Reading an antibody interface with acylphosphatase

The target is acylphosphatase from Apilactobacillus: MSNKSINVIVKGIVQGVGYRVTVKRIANELNIVGTVQNLKNGNVKIVAAGNSNKIEKFITLIKNNPTPFSKVDDISIESNYQNNNKYSDFKIII

The starting binder is an antibody Fv: VH: EVQLVQSGAEVKKPGASVKVSCKASGYTFTSHAIHWVRQAPGQGLEWIGGIAIILDTTVYRRKFQGRVTMTADTSTSTVYMELSSLRSEDTAVYYCARMVKSDFIDVWGQGTLVTVSS VL: DVQVTQSPSSLSASVGDRVTITCRSSQSDKDYDVIATLSWYLHKPGKAPQLLIYEASTRASGVPDRFSGSGSGTDFTLTISSLQPEDFATYYCMQFDYSPITFGQGTKVEIK

Here is the predicted structure of the unmutated complex.
Amino acid sequence: MSNKSINVIVKGIVQGVGYRVTVKRIANELNIVGTVQNLKNGNVKIVAAGNSNKIEKFITLIKNNPTPFSKVDDISIESNYQNNNKYSDFKIII
Amino acid sequence: EVQLVQSGAEVKKPGASVKVSCKASGYTFTSHAIHWVRQAPGQGLEWIGGIAIILDTTVYRRKFQGRVTMTADTSTSTVYMELSSLRSEDTAVYYCARMVKSDFIDVWGQGTLVTVSS
Amino acid sequence: DVQVTQSPSSLSASVGDRVTITCRSSQSDKDYDVIATLSWYLHKPGKAPQLLIYEASTRASGVPDRFSGSGSGTDFTLTISSLQPEDFATYYCMQFDYSPITFGQGTKVEIK
């Protein structure tokens, strides 16, 4: 019912393994908007906004090794990000 | 300089197996997945499978499942692809290829011709 | 399954011509970011494939500036602004997804 916005940092083997495109696919299936990008330190940063129930499902899916070659070691989540109405779709940032 | 150097050409009979090696140098061997791609005569590039070396995890294209095995030896920085039950249509040049963190192949091995003939 | 279709399958051109090769992904649109995962390769007989363009439009190191990539959505283009004799080759687009690597069927460029 309520909307939620989060910033996520994902640590592990998450670059070069199809993780970003899979995050975007999951986000679109759950009607989540935002971004995903590789960071120079090997982590992945995600901004996600959507229905609170869908955001909780999104978090579960992205941390449970969503590609054959990915391994999520840790996930850091910050809520109450100032992104209301900032995004209209979900994009990979290069 | 990043390099992938493959073993030499092989001639095999139908029903045999072939094991192609791919020695990596110039980077941290375990930090990148290695993929295998082949090209049969007159055909395009065909993905066979890949190995995430640090996880010791493989993914194979369905048509090769059960006939292909990919392994890595971290002590020699070498990946192997073994293809069994060879058929004439397995005649091809086989390439190993390094996947980079931005999801593309930046370096290819020189290729290994495998000829399957009676 | 993702399919990647190149056009044309072959072409003949003269040195100096502008050559355009297109690549279309069956993976659409909002469910998939083809720009982030699309790359172009040059392949000559007896040689390994060679990276030209990654992330749809970024030229790899050492690639001449006559090669450029562009596109959006599911339609992508490799352009050779002025064809040179050494550009005789087969060109492939490649799409990386969460499962397999998918190559286009190739475009053979022949110089008249």

Numbering runs sequentially along each chain. Antibody residues are labelled heavy or light, and unlabelled residues belong to the target. Every structure and every effect on binding here is computed, not measured.

The heavy chain meets two target loops, one carrying the hydrophobic Pro68 and Phe69, the other offering backbone hydrogen bonds between Gln15 and Gly18. Heavy Asp103 pairs with Arg20 near the start of a helix, and the light chain lies along that helix, beside Val21, Lys24, Arg25 and Asn28. Each mutant is compared with the parent sequence, meaning the best design so far.

Q: Heavy Ser102 grazes Arg20 and Asn38, while light Asp33 forms a salt bridge with Lys24 and a hydrogen bond to the Ile92 backbone. Would a mutant with asparagine in place of heavy Ser102 and tyrosine in place of light Asp33 outcompete the parent sequence?

A: No, it is predicted to lose badly. No reliable pose emerges. Removing the charge opposite Lys24 may hurt, though either change could be responsible.

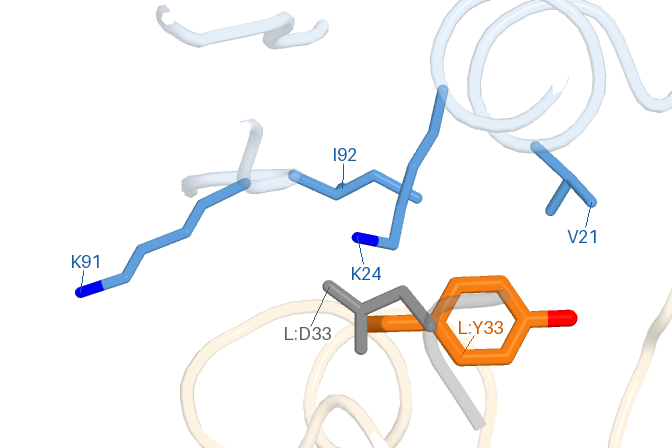
Tyrosine (orange) in place of light Asp33 (gray), with target Val21, Lys24, Lys91 and Ile92 in blue. Each close-up shows one of several predicted models, with close polar atoms joined by dashes; a bond that most other predictions lack is treated as absent in the text.

Q: Heavy Leu55 rests against Ile13, Phe69 and Lys71, and light Thr37 brushes Val21. Which way does binding move with valine in place of heavy Leu55 and aspartate in place of light Thr37?

A: Sharply downward, in the prediction. The pose is uncertain, but valine has less reach, and a charge may sit poorly beside hydrophobic Val21.

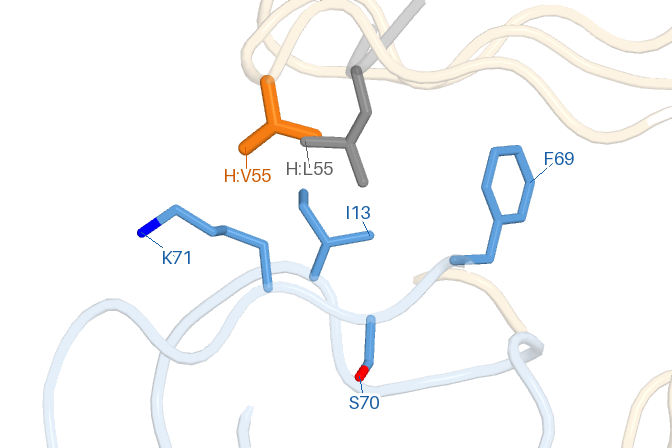
Valine in place of heavy Leu55, with target Ile13, Phe69, Ser70 and Lys71.

Q: Say we put methionine in place of heavy Leu55, against Ile13, Phe69 and Lys71, and phenylalanine in place of light Asp33, the partner of Lys24 and Ile92. Gain, loss or no real change?

A: A large predicted loss, with no dependable pose. Phenylalanine cannot keep the salt bridge, but its effect cannot be separated from methionine's.

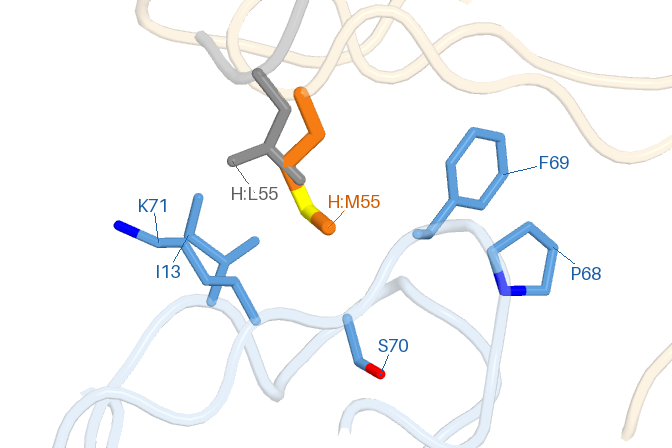
Methionine in place of heavy Leu55, with target Ile13 and Pro68 through Lys71.

Q: Heavy Thr57 touches Phe69, and light Ala36 touches Ile92. Do isoleucine in place of heavy Thr57 and asparagine in place of light Ala36 make a better binder?

A: No, a far worse one is predicted. The modelled complex is too uncertain for its contacts to explain why.

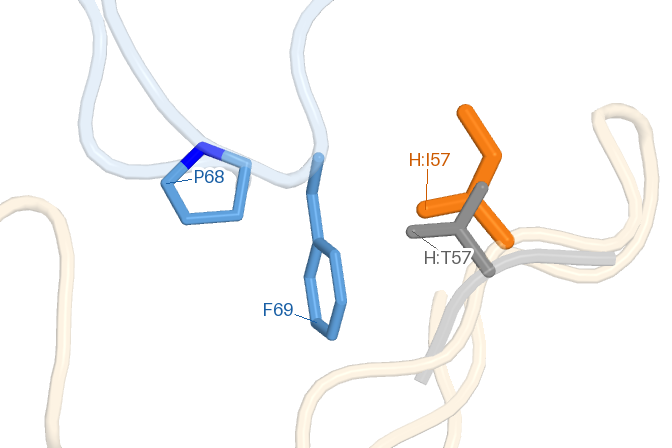
Isoleucine in place of heavy Thr57, with target Pro68 and Phe69.

Q: Heavy Ala52 lies against Phe69. Does arginine in place of heavy Ala52 compromise recognition?

A: Yes, predicted recognition suffers severely. Arginine reaches Ile13 as well as Phe69, while light Asp33 loses its packing against Ile92. A long, charged side chain probably fits poorly in this hydrophobic patch.

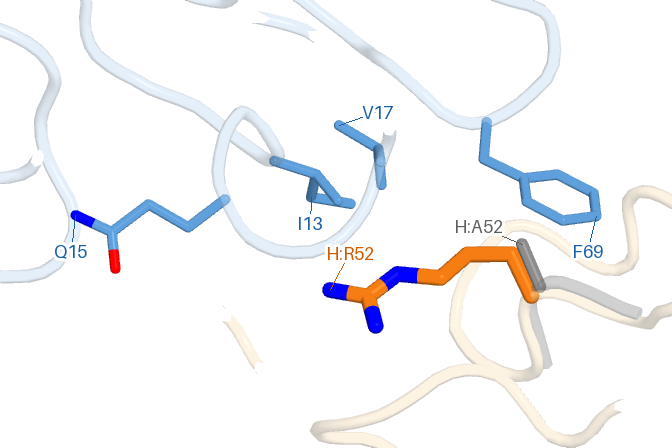
Arginine in place of heavy Ala52, with target Ile13, Gln15, Val17 and Phe69.

Q: Light Asp31 only skims Lys24, Arg25 and Asn28, and light Tyr98 sits loosely between the helix and the Pro68 loop. Would tyrosine in place of light Asp31 and glycine in place of light Tyr98 beat the parent sequence?

A: Yes, the mutant is expected to win, and both changes carry forward. Light Tyr31 settles against Asn28, light Gly98 makes only faint contacts, and light Phe96 loses Gly18. The gain may come from new helix packing, relief of crowding, or both.

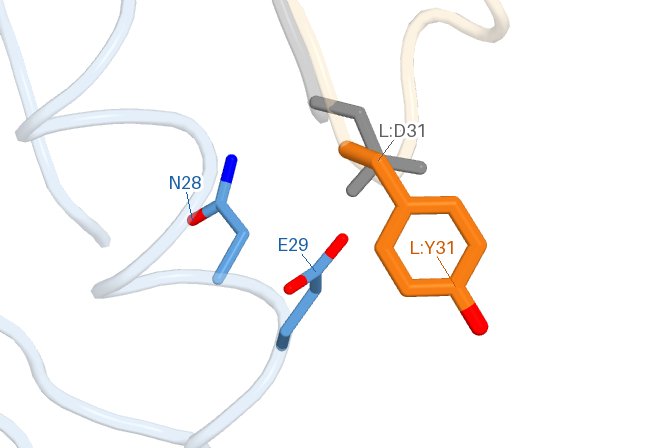
Tyrosine in place of light Asp31, with target Asn28 and Glu29.

Q: Heavy Ala33 contacts Phe69. In which direction does valine in place of heavy Ala33 shift binding?

A: Upward: predicted binding improves, and valine stays. Phe69 now meets heavy Val33 and heavy His35, giving up heavy Ala52, heavy Leu55 and heavy Thr57. A little more hydrophobic bulk seems to seat the ring better.

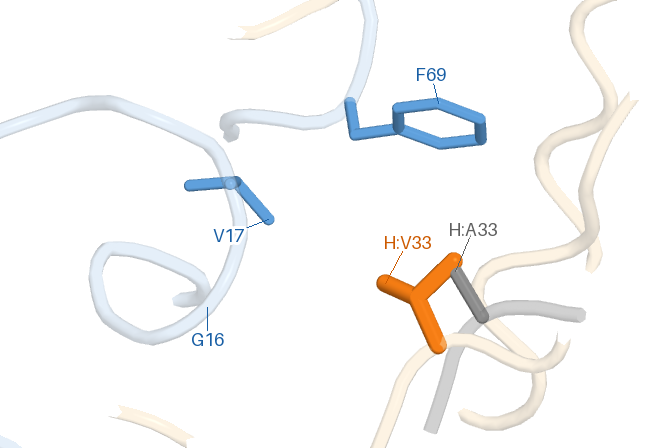
Valine in place of heavy Ala33, with target Gly16, Val17 and Phe69.

Q: Suppose we put leucine in place of heavy Met99, which lies against Gly16. Gain, loss or neither?

A: A computed loss. Leucine keeps the Gly16 contact and packing is added elsewhere, so the contacts do not explain it. Perhaps unbranched methionine follows the loop more easily.

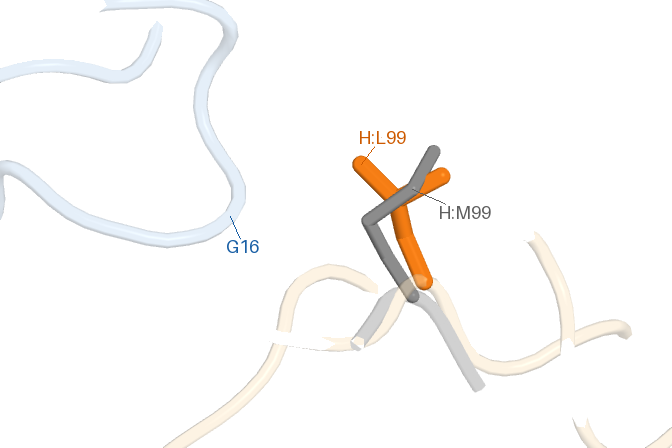
Leucine in place of heavy Met99, with target Gly16.

Q: Light Gly98 is just within reach of Val17, Gly18 and Thr67 through Phe69. Does leucine in place of light Gly98 improve the binder?

A: No, it is predicted to be much worse. Leucine meets Thr22 and Arg25, but heavy Met99 loses Gly16 and light Tyr31 loses a backbone hydrogen bond to Asn28. Bulk here probably shifts the target out of position.

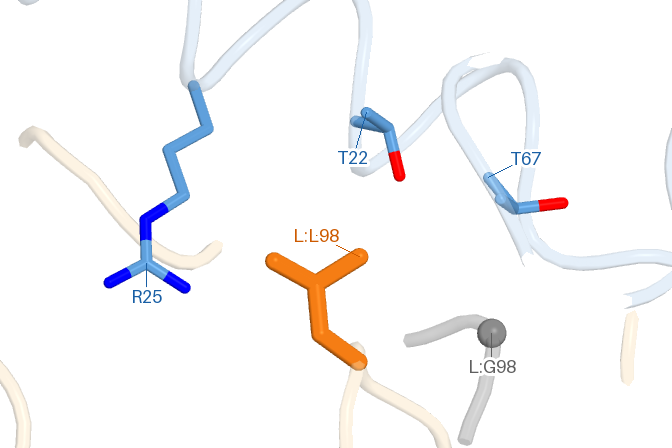
Leucine in place of light Gly98, with the old binder laid onto the new pose beside target Thr22, Arg25 and Thr67.

Q: Light Tyr32 leans on Val21 and Arg25, and light Ser99 on Pro68. Do phenylalanine in place of light Tyr32 and alanine in place of light Ser99 compromise recognition?

A: No, modelled recognition improves, and both join the parent sequence. Phenylalanine keeps the same partners, alanine adds Phe69, and light Asp29 gains a salt bridge with Arg25. Each change removes a hydroxyl, which may suit these largely nonpolar contacts, but neither can be credited alone.

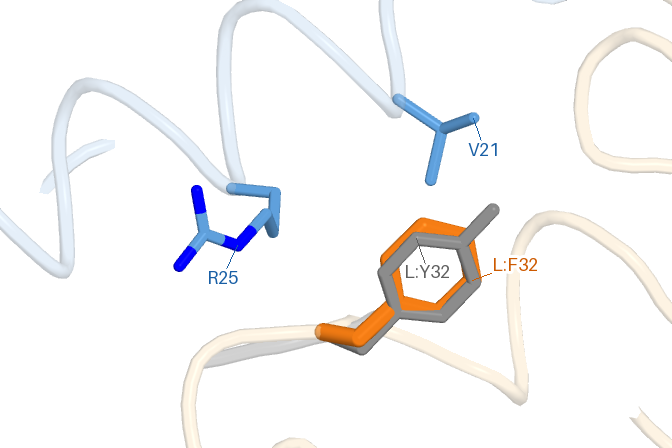
Phenylalanine in place of light Tyr32, with target Val21 and Arg25.

Q: Heavy Lys101 lies along Gln15 and makes backbone hydrogen bonds with Gly16 and Asn38, while light Gly98 skims both target loops. Would glycine in place of heavy Lys101 and tyrosine in place of light Gly98 outcompete the parent sequence?

A: No, the mutant is expected to fall far behind. Those backbone bonds survive, but the Gln15 packing goes, as do the hydrogen bond from light Tyr31 to Asn28 and the contact of light Ala99 with Pro68. A floppier heavy loop and crowding by tyrosine could both contribute.

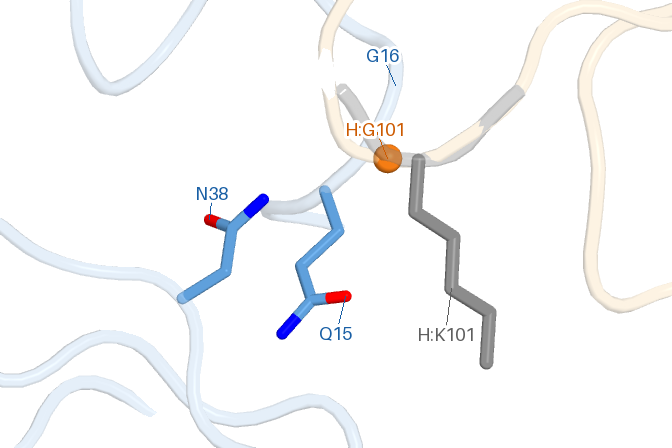
Glycine in place of heavy Lys101, with target Gln15, Gly16 and Asn38.

Q: Heavy Val59 touches Pro68 and Phe69, and heavy Lys101 engages Gln15, Gly16 and Asn38. Where does binding go with phenylalanine in place of heavy Val59 and tryptophan in place of heavy Lys101?

A: Steeply downward, as computed. Both positions keep their partners, so the contacts offer no clear cause. One or both rings may be too large.

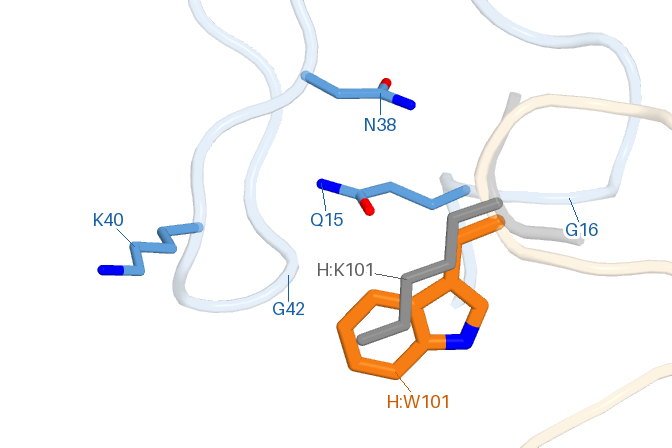
Tryptophan in place of heavy Lys101, with target Gln15, Gly16, Asn38, Lys40 and Gly42.

Q: Say we put tyrosine in place of light Thr37, which now rests on Val21. Gain, loss or no difference?

A: A predicted loss. Tyrosine adds Arg20, but light Asp29 loses its salt bridge with Arg25 and light Tyr31 its hydrogen bond to Asn28. The ring probably nudges its own loop away from the helix.

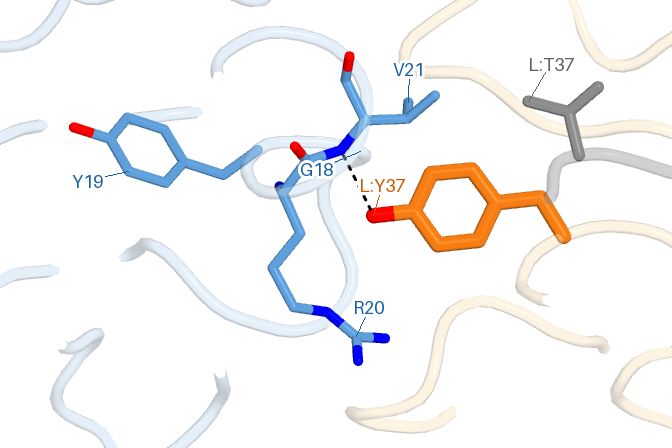
Tyrosine in place of light Thr37, with target Gly18 through Val21.

Q: Heavy Met99 covers Gly16, and light Ala36 now only brushes Val21 and Ile92. Do asparagine in place of heavy Met99 and isoleucine in place of light Ala36 make a better binder?

A: No, the prediction is far worse. Asparagine hydrogen bonds to the Gly16 backbone, and isoleucine reaches Val21, Ile92 and Ile94. However, heavy His35 leaves Phe69 and light Asp29 leaves Arg25, losses that may outweigh the additions.

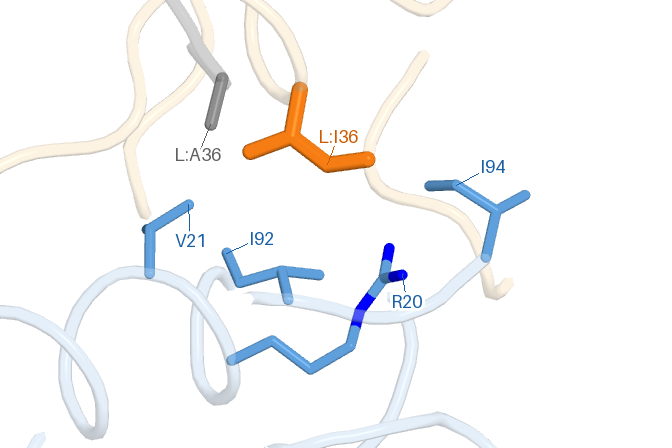
Isoleucine in place of light Ala36, with target Arg20, Val21, Ile92 and Ile94.

Q: Heavy Gly50 grazes Phe69, and heavy Ser102 now has a backbone hydrogen bond to Arg20. Do asparagine in place of heavy Gly50 and aspartate in place of heavy Ser102 impair recognition?

A: Yes, predicted recognition drops greatly, leaving no trustworthy pose. Asparagine might crowd Phe69, or a second acid beside heavy Asp103 might be hard to accommodate.

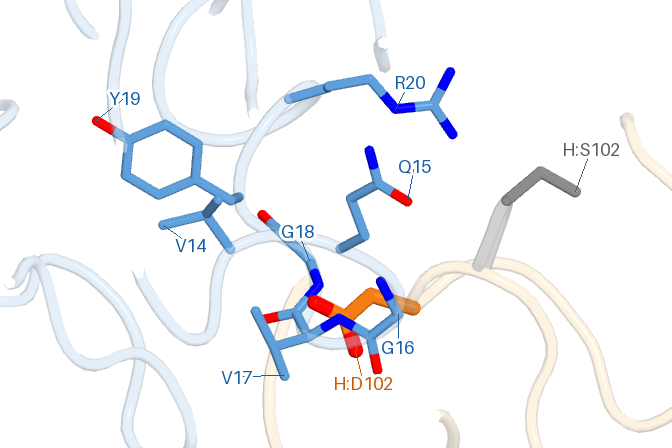
Aspartate in place of heavy Ser102, with the mutant laid onto the earlier design's pose beside target Val14 through Arg20.

Q: Would isoleucine in place of heavy Ser102, which bonds to Arg20, and methionine in place of light Gly98, which skims both loops, outdo the parent sequence?

A: No, the mutant is predicted to lose by a wide margin. Isoleucine trades the hydrogen bond for packing against Arg20, methionine meets Thr22 and Thr67, and light Ala99 loses Phe69. The missing bond and the added bulk are both plausible causes.

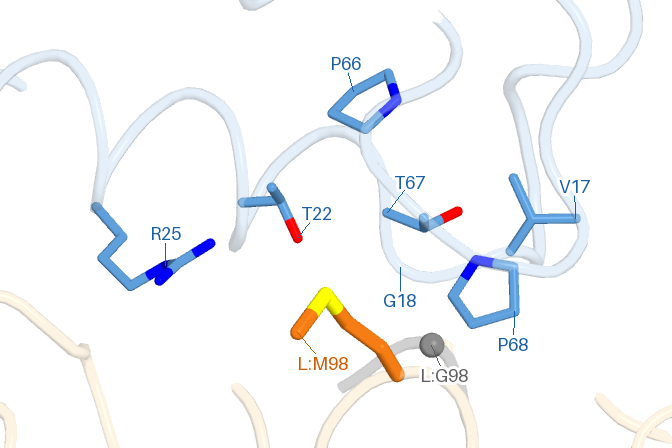
Methionine in place of light Gly98, with target residues including Thr22, Arg25, Thr67 and Pro68.

Q: Light Phe32 contacts Val21 and Arg25, while light Gly98 touches the two loops only faintly. Which way does binding move with tyrosine in place of light Phe32 and asparagine in place of light Gly98?

A: Far downward, in the prediction. Asparagine hydrogen bonds to Thr22, but tyrosine lacks the Arg25 contact and light Ala99 loses Pro68. Even a modest polar side chain may crowd light position 98, though the restored hydroxyl could share the blame.

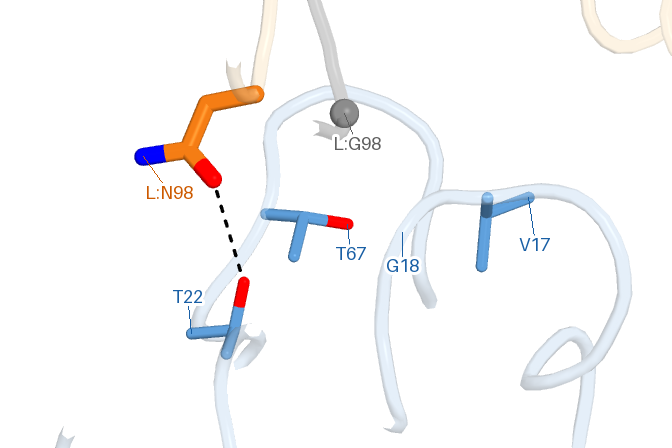
Asparagine in place of light Gly98, with target Val17, Gly18, Thr22 and Thr67.

The best design overall carries heavy Val33, light Tyr31, light Phe32, light Gly98 and light Ala99. Its interface is modelled with confidence, and it is predicted to bind far better than the start.

Its sequence is: VH: EVQLVQSGAEVKKPGASVKVSCKASGYTFTSHVIHWVRQAPGQGLEWIGGIAIILDTTVYRRKFQGRVTMTADTSTSTVYMELSSLRSEDTAVYYCARMVKSDFIDVWGQGTLVTVSS VL: DVQVTQSPSSLSASVGDRVTITCRSSQSDKYFDVIATLSWYLHKPGKAPQLLIYEASTRASGVPDRFSGSGSGTDFTLTISSLQPEDFATYYCMQFDGAPITFGQGTKVEIK

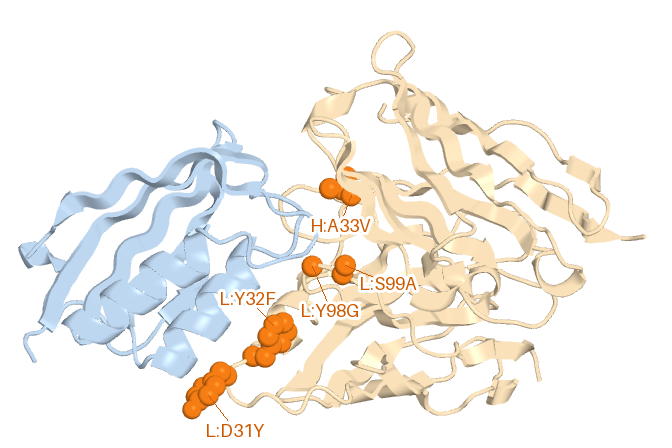
The final complex, with the target pale blue, the binder pale orange and side chains that differ from the start as orange spheres.

The predictions favor a snug, mostly hydrophobic seat for Pro68 and Phe69, built from heavy Val33, heavy His35, heavy Trp47, heavy Val59 and light Ala99, with heavy Ile54 and heavy Leu55 covering Ile13. At the Gly16 loop they favor flexible heavy Met99, backbone hydrogen bonds from heavy Lys101, and an acid at heavy position 103 that engages both the loop backbone and Arg20.

Along the helix, the favored pattern is aromatic rings at light positions 31 and 32, flanked by light Asp29 and light Asp33 pairing with Arg25 and Lys24. Several of these preferences rest on paired changes or modelled contacts alone.

The predictions argue against arginine at heavy position 52, a large ring at light position 37 and added bulk at light position 98, where every mutant that replaces glycine fares far worse, although only leucine is tested alone. They favor keeping these positions small, since the contacts a larger residue adds there come with losses elsewhere.